Designing a nanobody against a bacterial DUF309 domain-containing protein

The target, a DUF309 domain-containing protein: MEMSKKASRISILWEGVEPRGRDVRLAAYFHHFNRGDYYEAHDVLESLWLEEGRGAKGAAFYQGLIQLAGAYVHLRKHYENPAHPVHQQRLPPAYRLLGLAEVNLAGYGVIWEGVKIQDIVGLAQGTRSALTKDNFTRNPWSPNLGPKLSLPLQPN

The starting nanobody, numbered sequentially rather than by an antibody scheme: ELQLVESGGGLVQAGGSLTVSCAASGRISSDIRLGWSRQAPGKERELVAVILSETSTWYADTVKGRFTISRDNAKNTLYLQMNSLKPEDTAMYYCAAMNKFTLIFDYWGQGTQVTVSG

Folding the sequences together gives this model.
Amino acid sequence: MEMSKKASRISILWEGVEPRGRDVRLAAYFHHFNRGDYYEAHDVLESLWLEEGRGAKGAAFYQGLIQLAGAYVHLRKHYENPAHPVHQQRLPPAYRLLGLAEVNLAGYGVIWEGVKIQDIVGLAQGTRSALTKDNFTRNPWSPNLGPKLSLPLQPN
Amino acid sequence: ELQLVESGGGLVQAGGSLTVSCAASGRISSDIRLGWSRQAPGKERELVAVILSETSTWYADTVKGRFTISRDNAKNTLYLQMNSLKPEDTAMYYCAAMNKFTLIFDYWGQGTQVTVSG
Repeated sequence: MEMSKKASRISILWEGVEPRGRDVRLAAYFHHFNRGDYYEAHDVLESLWLEEGRGAKGAAFYQGLIQLAGAYVHLRKHYENPAHPVHQQRLPPAYRLLGLAEVNLAGYGVIWEGVKIQDIVGLAQGTRSALTKDNFTRNPWSPNLGPKLSLPLQPN
Repeated sequence: ELQLVESGGGLVQAGGSLTVSCAASGRISSDIRLGWSRQAPGKERELVAVILSETSTWYADTVKGRFTISRDNAKNTLYLQMNSLKPEDTAMYYCAAMNKFTLIFDYWGQGTQVTVSG
């Protein structure tokens, strides 16, 4: 099999990821998210969101997960260079994205496509609470405190 | 504040071509994506094309292979080249800006009408 020099940049984001009984891009989201690779999580799930379309039943579910990853992009960039003029202002945008994610996920009940919605909403709520505790002066995220989300194998 | 003004709409025969333009003024940060939506009479607005990055674009299935989105950074202008036009492409075409993290279109132009007869 010939290795393409022009392999799709986006398709590399799910190479080697086990689908776990669903679209491999959803599984890849969790793989990247749990590694702290939040840009990659954002991008891989955005490809699914665009393909499914804005009218699909899962559109807000994917949008909520993409917003969640975006919030952690902001937190990670702040952590990596907190004195940088752009990055020192990333905590309020992260808070707003977490709120948007909660709203988008709220309509999906307890479990959707094998994803435990309440675990994700609880994560977003806890992170928002931590951000407001000290009035956006402390970043609750660090590499050692990166959140982990489970994606159970869906049985047949 | 980002402002978007469309132009170039008009009447065109089926099978013809038309380019619509969007002049953007104000600051466009790297978190902002520019794109085109359309709304036909009696239908919901639909996303047509988006510039995702310097090397990536997205097109709705209904326009793939016929429409091309592009941007001239020197002129701060977004274009939509529409080829092989069909009566179903008749719509008000809106330039729009989206934050890539929220996926919410926060800025819209007034629209430019494209009518495909025939």

All structures and binding outcomes here are computed predictions, untested by experiment.

The first candidate makes three substitutions in the nanobody: S56D and W58Y in CDR2, and L103P in CDR3. Originally S56 has no consistent partner, W58 rests on target L50, and L103 lies against target W49, Q63 and I66. Predicted binding is far weaker, so the starting design remains the incumbent, the best so far. The variant has no reliable placement on the target, and no single substitution can be blamed.

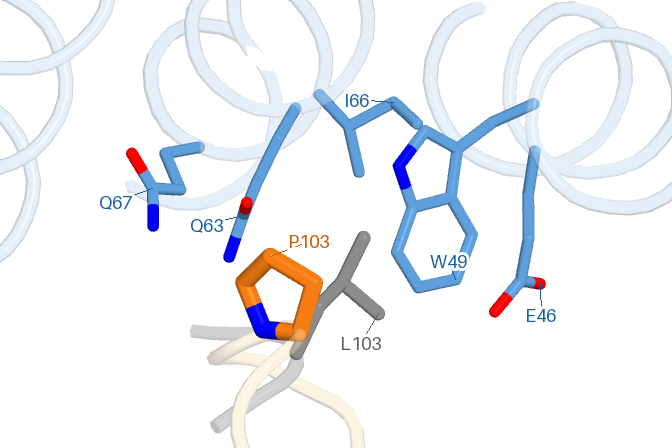
L103P laid onto the earlier pose near target W49, Q63 and I66, with the old side chain gray, the new one orange and target residues blue. Throughout, dashed lines are the polar contacts of just the one model drawn; a bond that most other predictions lack is treated as absent in the text.

Next comes M98Y, at a CDR3 methionine with no stable hold on the target. This candidate is predicted to bind much more tightly and becomes the incumbent. Y98 hydrogen bonds to target E46 and packs against target W49. Nearby, binder K100 gains packing on target H42, while binder F101 loses it on target H74. Tyrosine probably suits the site because it offers both a hydroxyl for the carboxylate and a ring for the tryptophan.

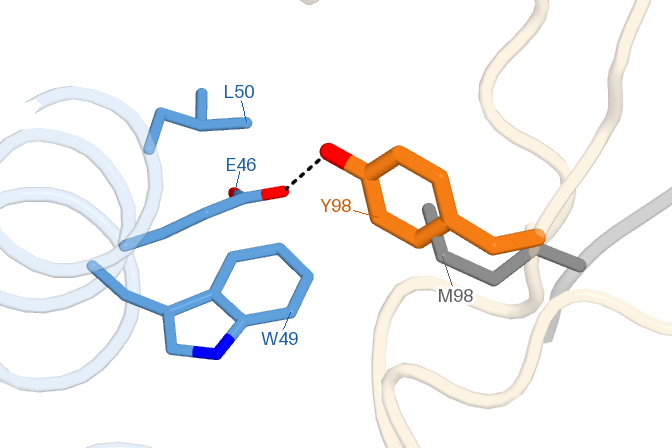
M98Y beside target E46, W49 and L50.

The third candidate combines R33Q, S56I and F101Y. In the incumbent, R33 of CDR1 forms salt bridges with target D43 and E46, S56 grazes target K6 and I10, and F101 sits against target G70, V73 and L97. The combination ranks far worse and is dropped. No dependable complex emerges. Losing the arginine's charge is a plausible cause, though its effect is not isolated.

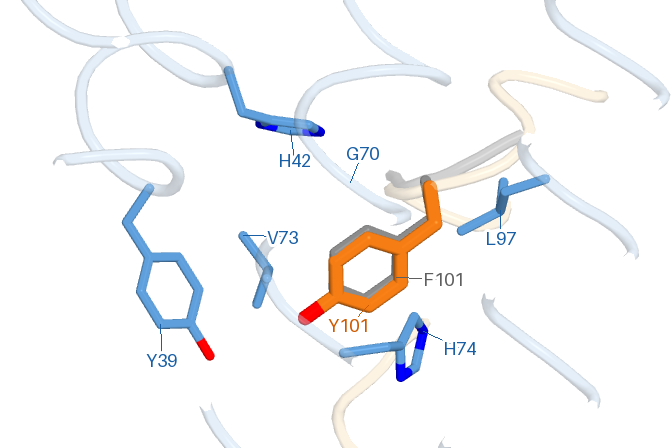
F101Y among target G70, V73, H74 and L97.

Y98T replaces the tyrosine that engages target E46 and W49. Predicted affinity falls sharply, and Y98 stays. The binding mode becomes uncertain. Threonine also has a hydroxyl, but it is probably too short to reach the glutamate or cover the tryptophan.

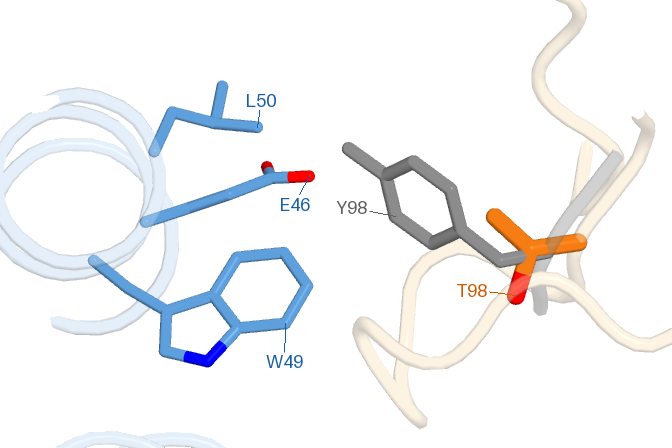
Y98T laid onto the earlier pose, with target E46, W49 and L50.

S56N alters the serine that brushes target K6 and I10. Predicted binding is essentially unchanged, and the incumbent stands. N56 only skims target I10. Elsewhere, binder F101 regains packing on target H74 as binder K100 loses it on target H42. Exchanging one small, neutral polar residue for another apparently adds little here.

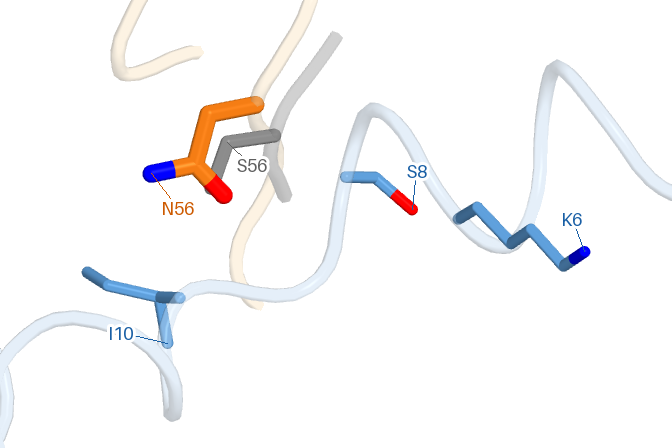
S56N near target K6, S8 and I10.

The sixth candidate carries S56Y, K100Y and F101D. Beyond the lightly engaged serine, these affect K100, which meets target H42 through packing and a backbone hydrogen bond, and F101, on target G70, V73 and L97. It is predicted to bind far more weakly and is discarded. Its placement is unresolved. Burying aspartate in a nonpolar patch should be costly, but the other substitutions may contribute.

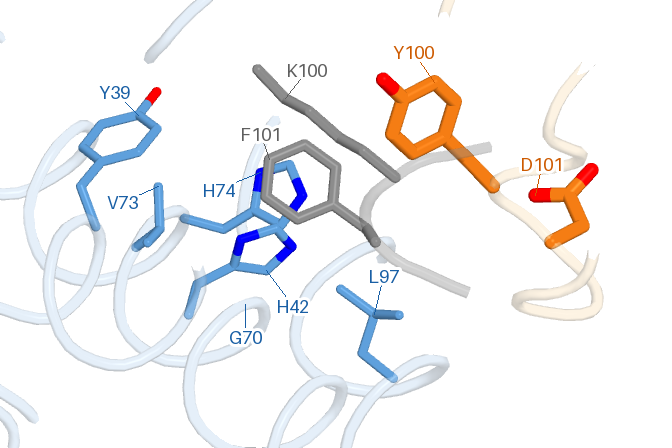
F101D and K100Y laid onto the earlier pose, with target Y39, H42, G70, V73 and L97.

K100D changes only the lysine lying against target H42. The candidate ranks much worse, so the lysine is retained. There is no trustworthy pose to inspect. Aspartate may be too short to pack on the histidine, and its charge may be unwelcome near acidic target residues D43 and E46.

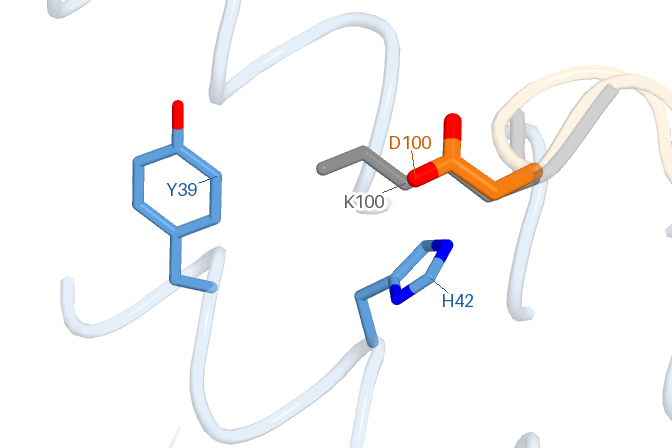
K100D with target Y39 and H42.

F101L puts an aliphatic side chain in place of the ring that contacts target G70, V73 and L97. The modelled interface deteriorates markedly, and F101 is kept. Leucine still touches target G70 and picks up H42 and H74, but loses V73 and L97. Hydrophobicity alone seems insufficient, as this patch appears to need the reach of an aromatic ring.

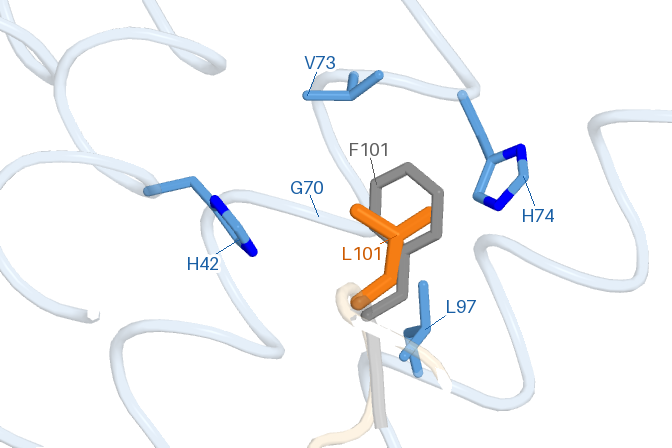
F101L among target H42, G70, V73, H74 and L97.

The ninth candidate joins W58Y, L103Y and F105M. Beforehand, W58 leans on target L50, L103 nestles against target W49, Q63 and I66, and F105 has glancing contact with target W49 and R54. Predicted binding is much weaker, leaving the incumbent in place. No convincing arrangement is found. Tyrosine might crowd the space that leucine fills, although this candidate cannot establish that.

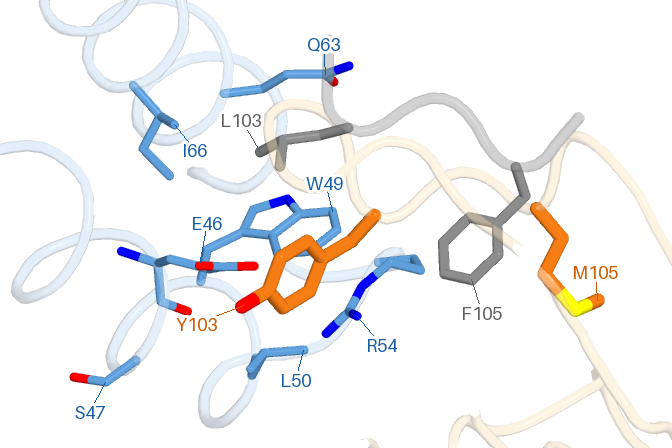
L103Y and F105M laid onto the earlier pose, near target W49, R54, Q63 and I66.

T55G, Y98I and F105Y are then made together. T55 lightly touches target K6 and R9, Y98 holds target E46 and W49, and F105 skirts target W49 and R54. Predicted affinity falls steeply, and none is adopted. The nanobody cannot be placed with confidence. Isoleucine lacks the ring and hydroxyl of Y98, a likely liability given Y98T, but the other substitutions could also matter.

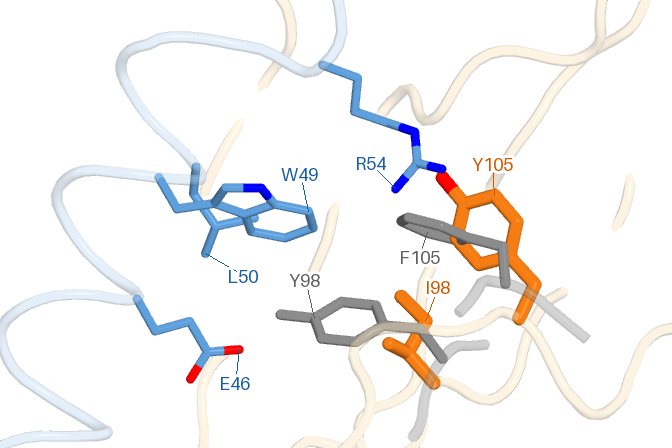
Y98I and F105Y with target E46, W49, L50 and R54.

Another candidate introduces E54W, L103K and I104W. Binder E54 has no persistent contact, L103 occupies its site at target W49, Q63 and I66, and I104 just reaches target Q63. This set ranks far worse and is set aside. Without a credible pose, one can only suspect that a charged lysine fits poorly in the leucine's largely nonpolar site, or that the added tryptophans interfere.

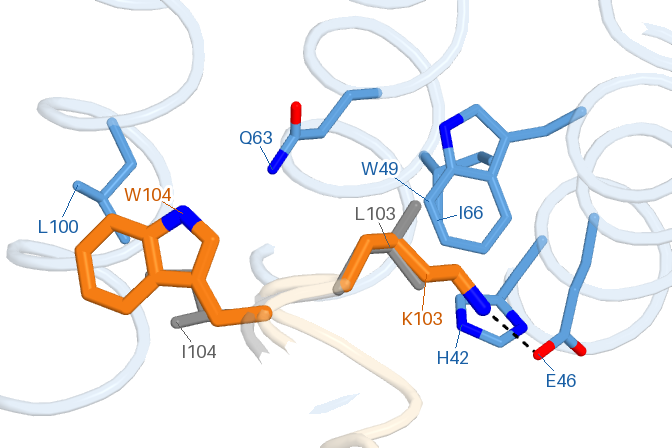
L103K and I104W near target W49, Q63, I66 and L100.

The twelfth candidate changes consecutive CDR2 residues with S56D, T57A and W58Y. S56 grazes target K6 and I10, T57 brushes target K6, and W58 covers target L50. The modelled interface improves, making this the new incumbent. D56 hydrogen bonds to the backbone of target R9 and packs against R9 and I10. Y58 preserves packing on target L50 and adds a hydrogen bond to its backbone, while A57 has no regular partner. Binder K100 also gains a hydrogen bond to target Y39. The added polar contacts plausibly explain the gain, but credit belongs to the group.

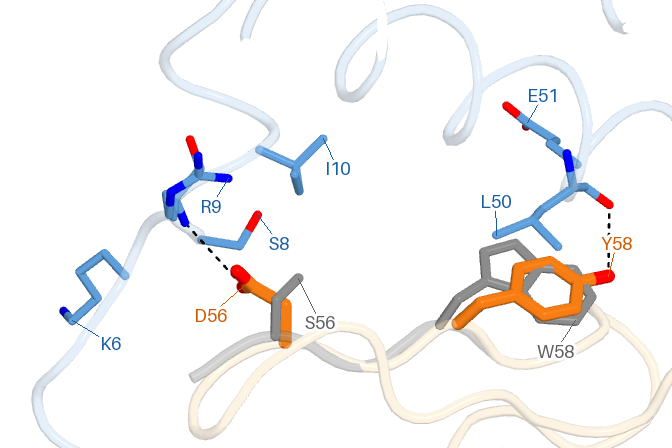
S56D and W58Y with target R9, I10, L50 and E51.

On this background, L103P alone replaces the leucine contacting target W49, Q63 and I66. Predicted affinity holds about level, and the incumbent keeps L103. Proline packs against the same residues and makes a backbone hydrogen bond with target Q63. Binder T102 loses its own bond to Q63 and its packing on target L100, while binder L47 and F101 gain contacts with target R54 and H42, respectively. Gains and losses seem to cancel. All the first candidate's substitutions are tolerated here, suggesting that their effect depends on the presence of Y98, A57 or both.

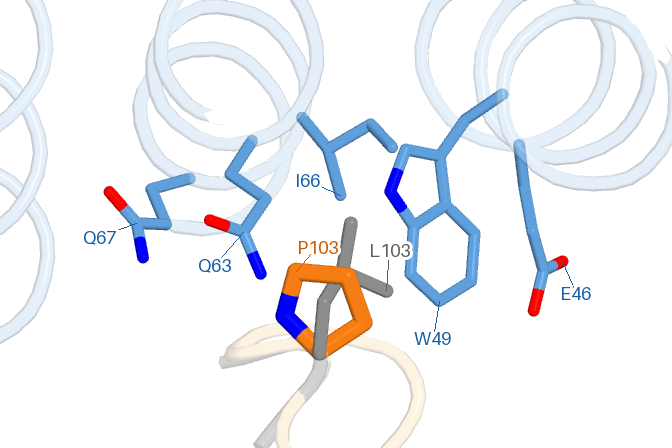
L103P beside target W49, Q63, I66 and Q67.

R33Y exchanges the arginine paired with target D43 and E46 for a neutral aromatic residue. Predicted binding is far weaker, so R33 remains. The model settles on no reliable complex. Tyrosine cannot form salt bridges, nor can the glutamine tried earlier, which points to a need for positive charge.

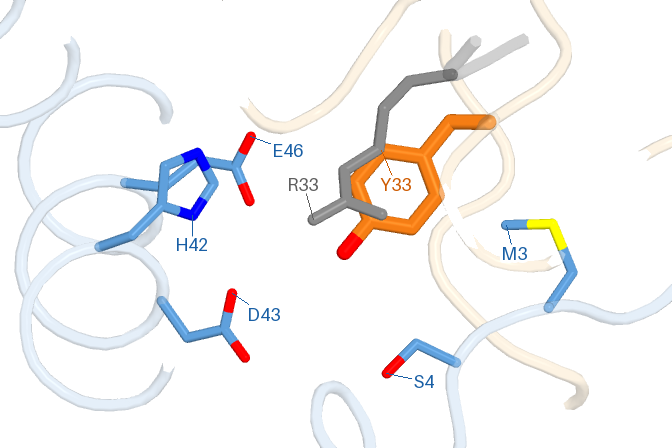
R33Y near target H42, D43 and E46.

F101Y, now by itself, adds a hydroxyl to the ring resting on target G70, V73 and L97. It ranks about the same and is not carried forward. Y101 keeps those contacts and adds target H74. The shared ring probably explains why tyrosine is tolerated where leucine is not.

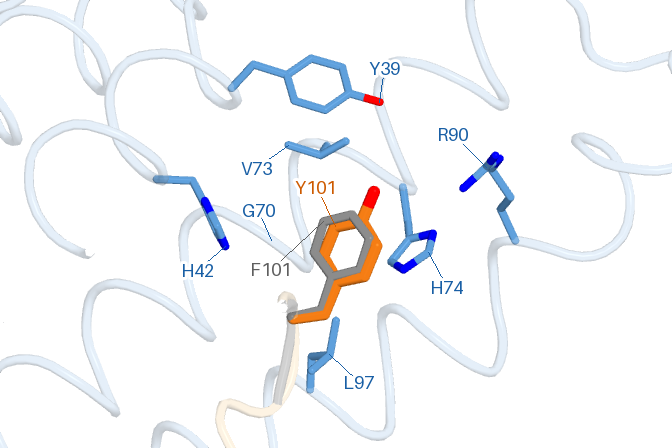
F101Y among target G70, V73, H74, R90 and L97.

The best design overall is the twelfth candidate, carrying S56D, T57A, W58Y and M98Y. It has a confidently modelled interface and is predicted to bind far more tightly than the start.

Its sequence: ELQLVESGGGLVQAGGSLTVSCAASGRISSDIRLGWSRQAPGKERELVAVILSETDAYYADTVKGRFTISRDNAKNTLYLQMNSLKPEDTAMYYCAAYNKFTLIFDYWGQGTQVTVSG

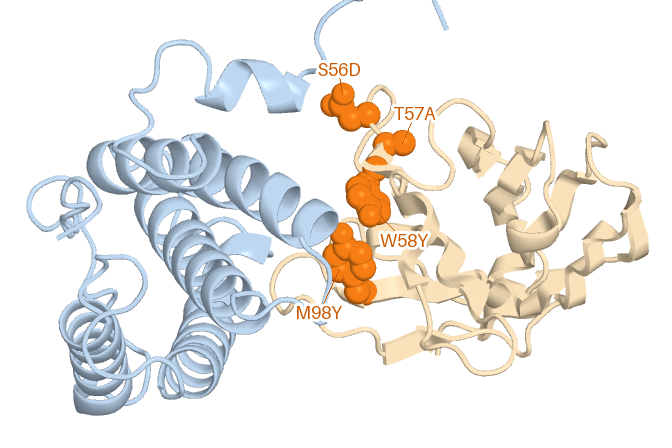
The whole final complex, with the target pale blue, the binder pale orange and side chains that differ from the start as orange spheres.

The predictions favor an interface built around the nanobody's CDR3. They prefer tyrosine at 98 for target E46 and W49, lysine at 100 for target Y39 and H42, and phenylalanine or tyrosine at 101 for target G70, V73 and L97. Binder T102, never varied, makes backbone hydrogen bonds with target Q63 and Q67. Position 103 suits leucine against target W49, Q63 and I66, with proline tolerated in the final background.

Outside that loop, the predictions favor arginine at 33 facing target D43 and E46. They also favor binder D56, A57 and Y58 as a set, with D56 reaching target R9 and I10, and Y58 joining binder L52 on target L50. The clearest things to avoid are losing the charge at 33, giving up the ring at 98 or 101, and placing aspartate at 100. Tyrosine and lysine at 103 are also suspect, though each appears only alongside other substitutions.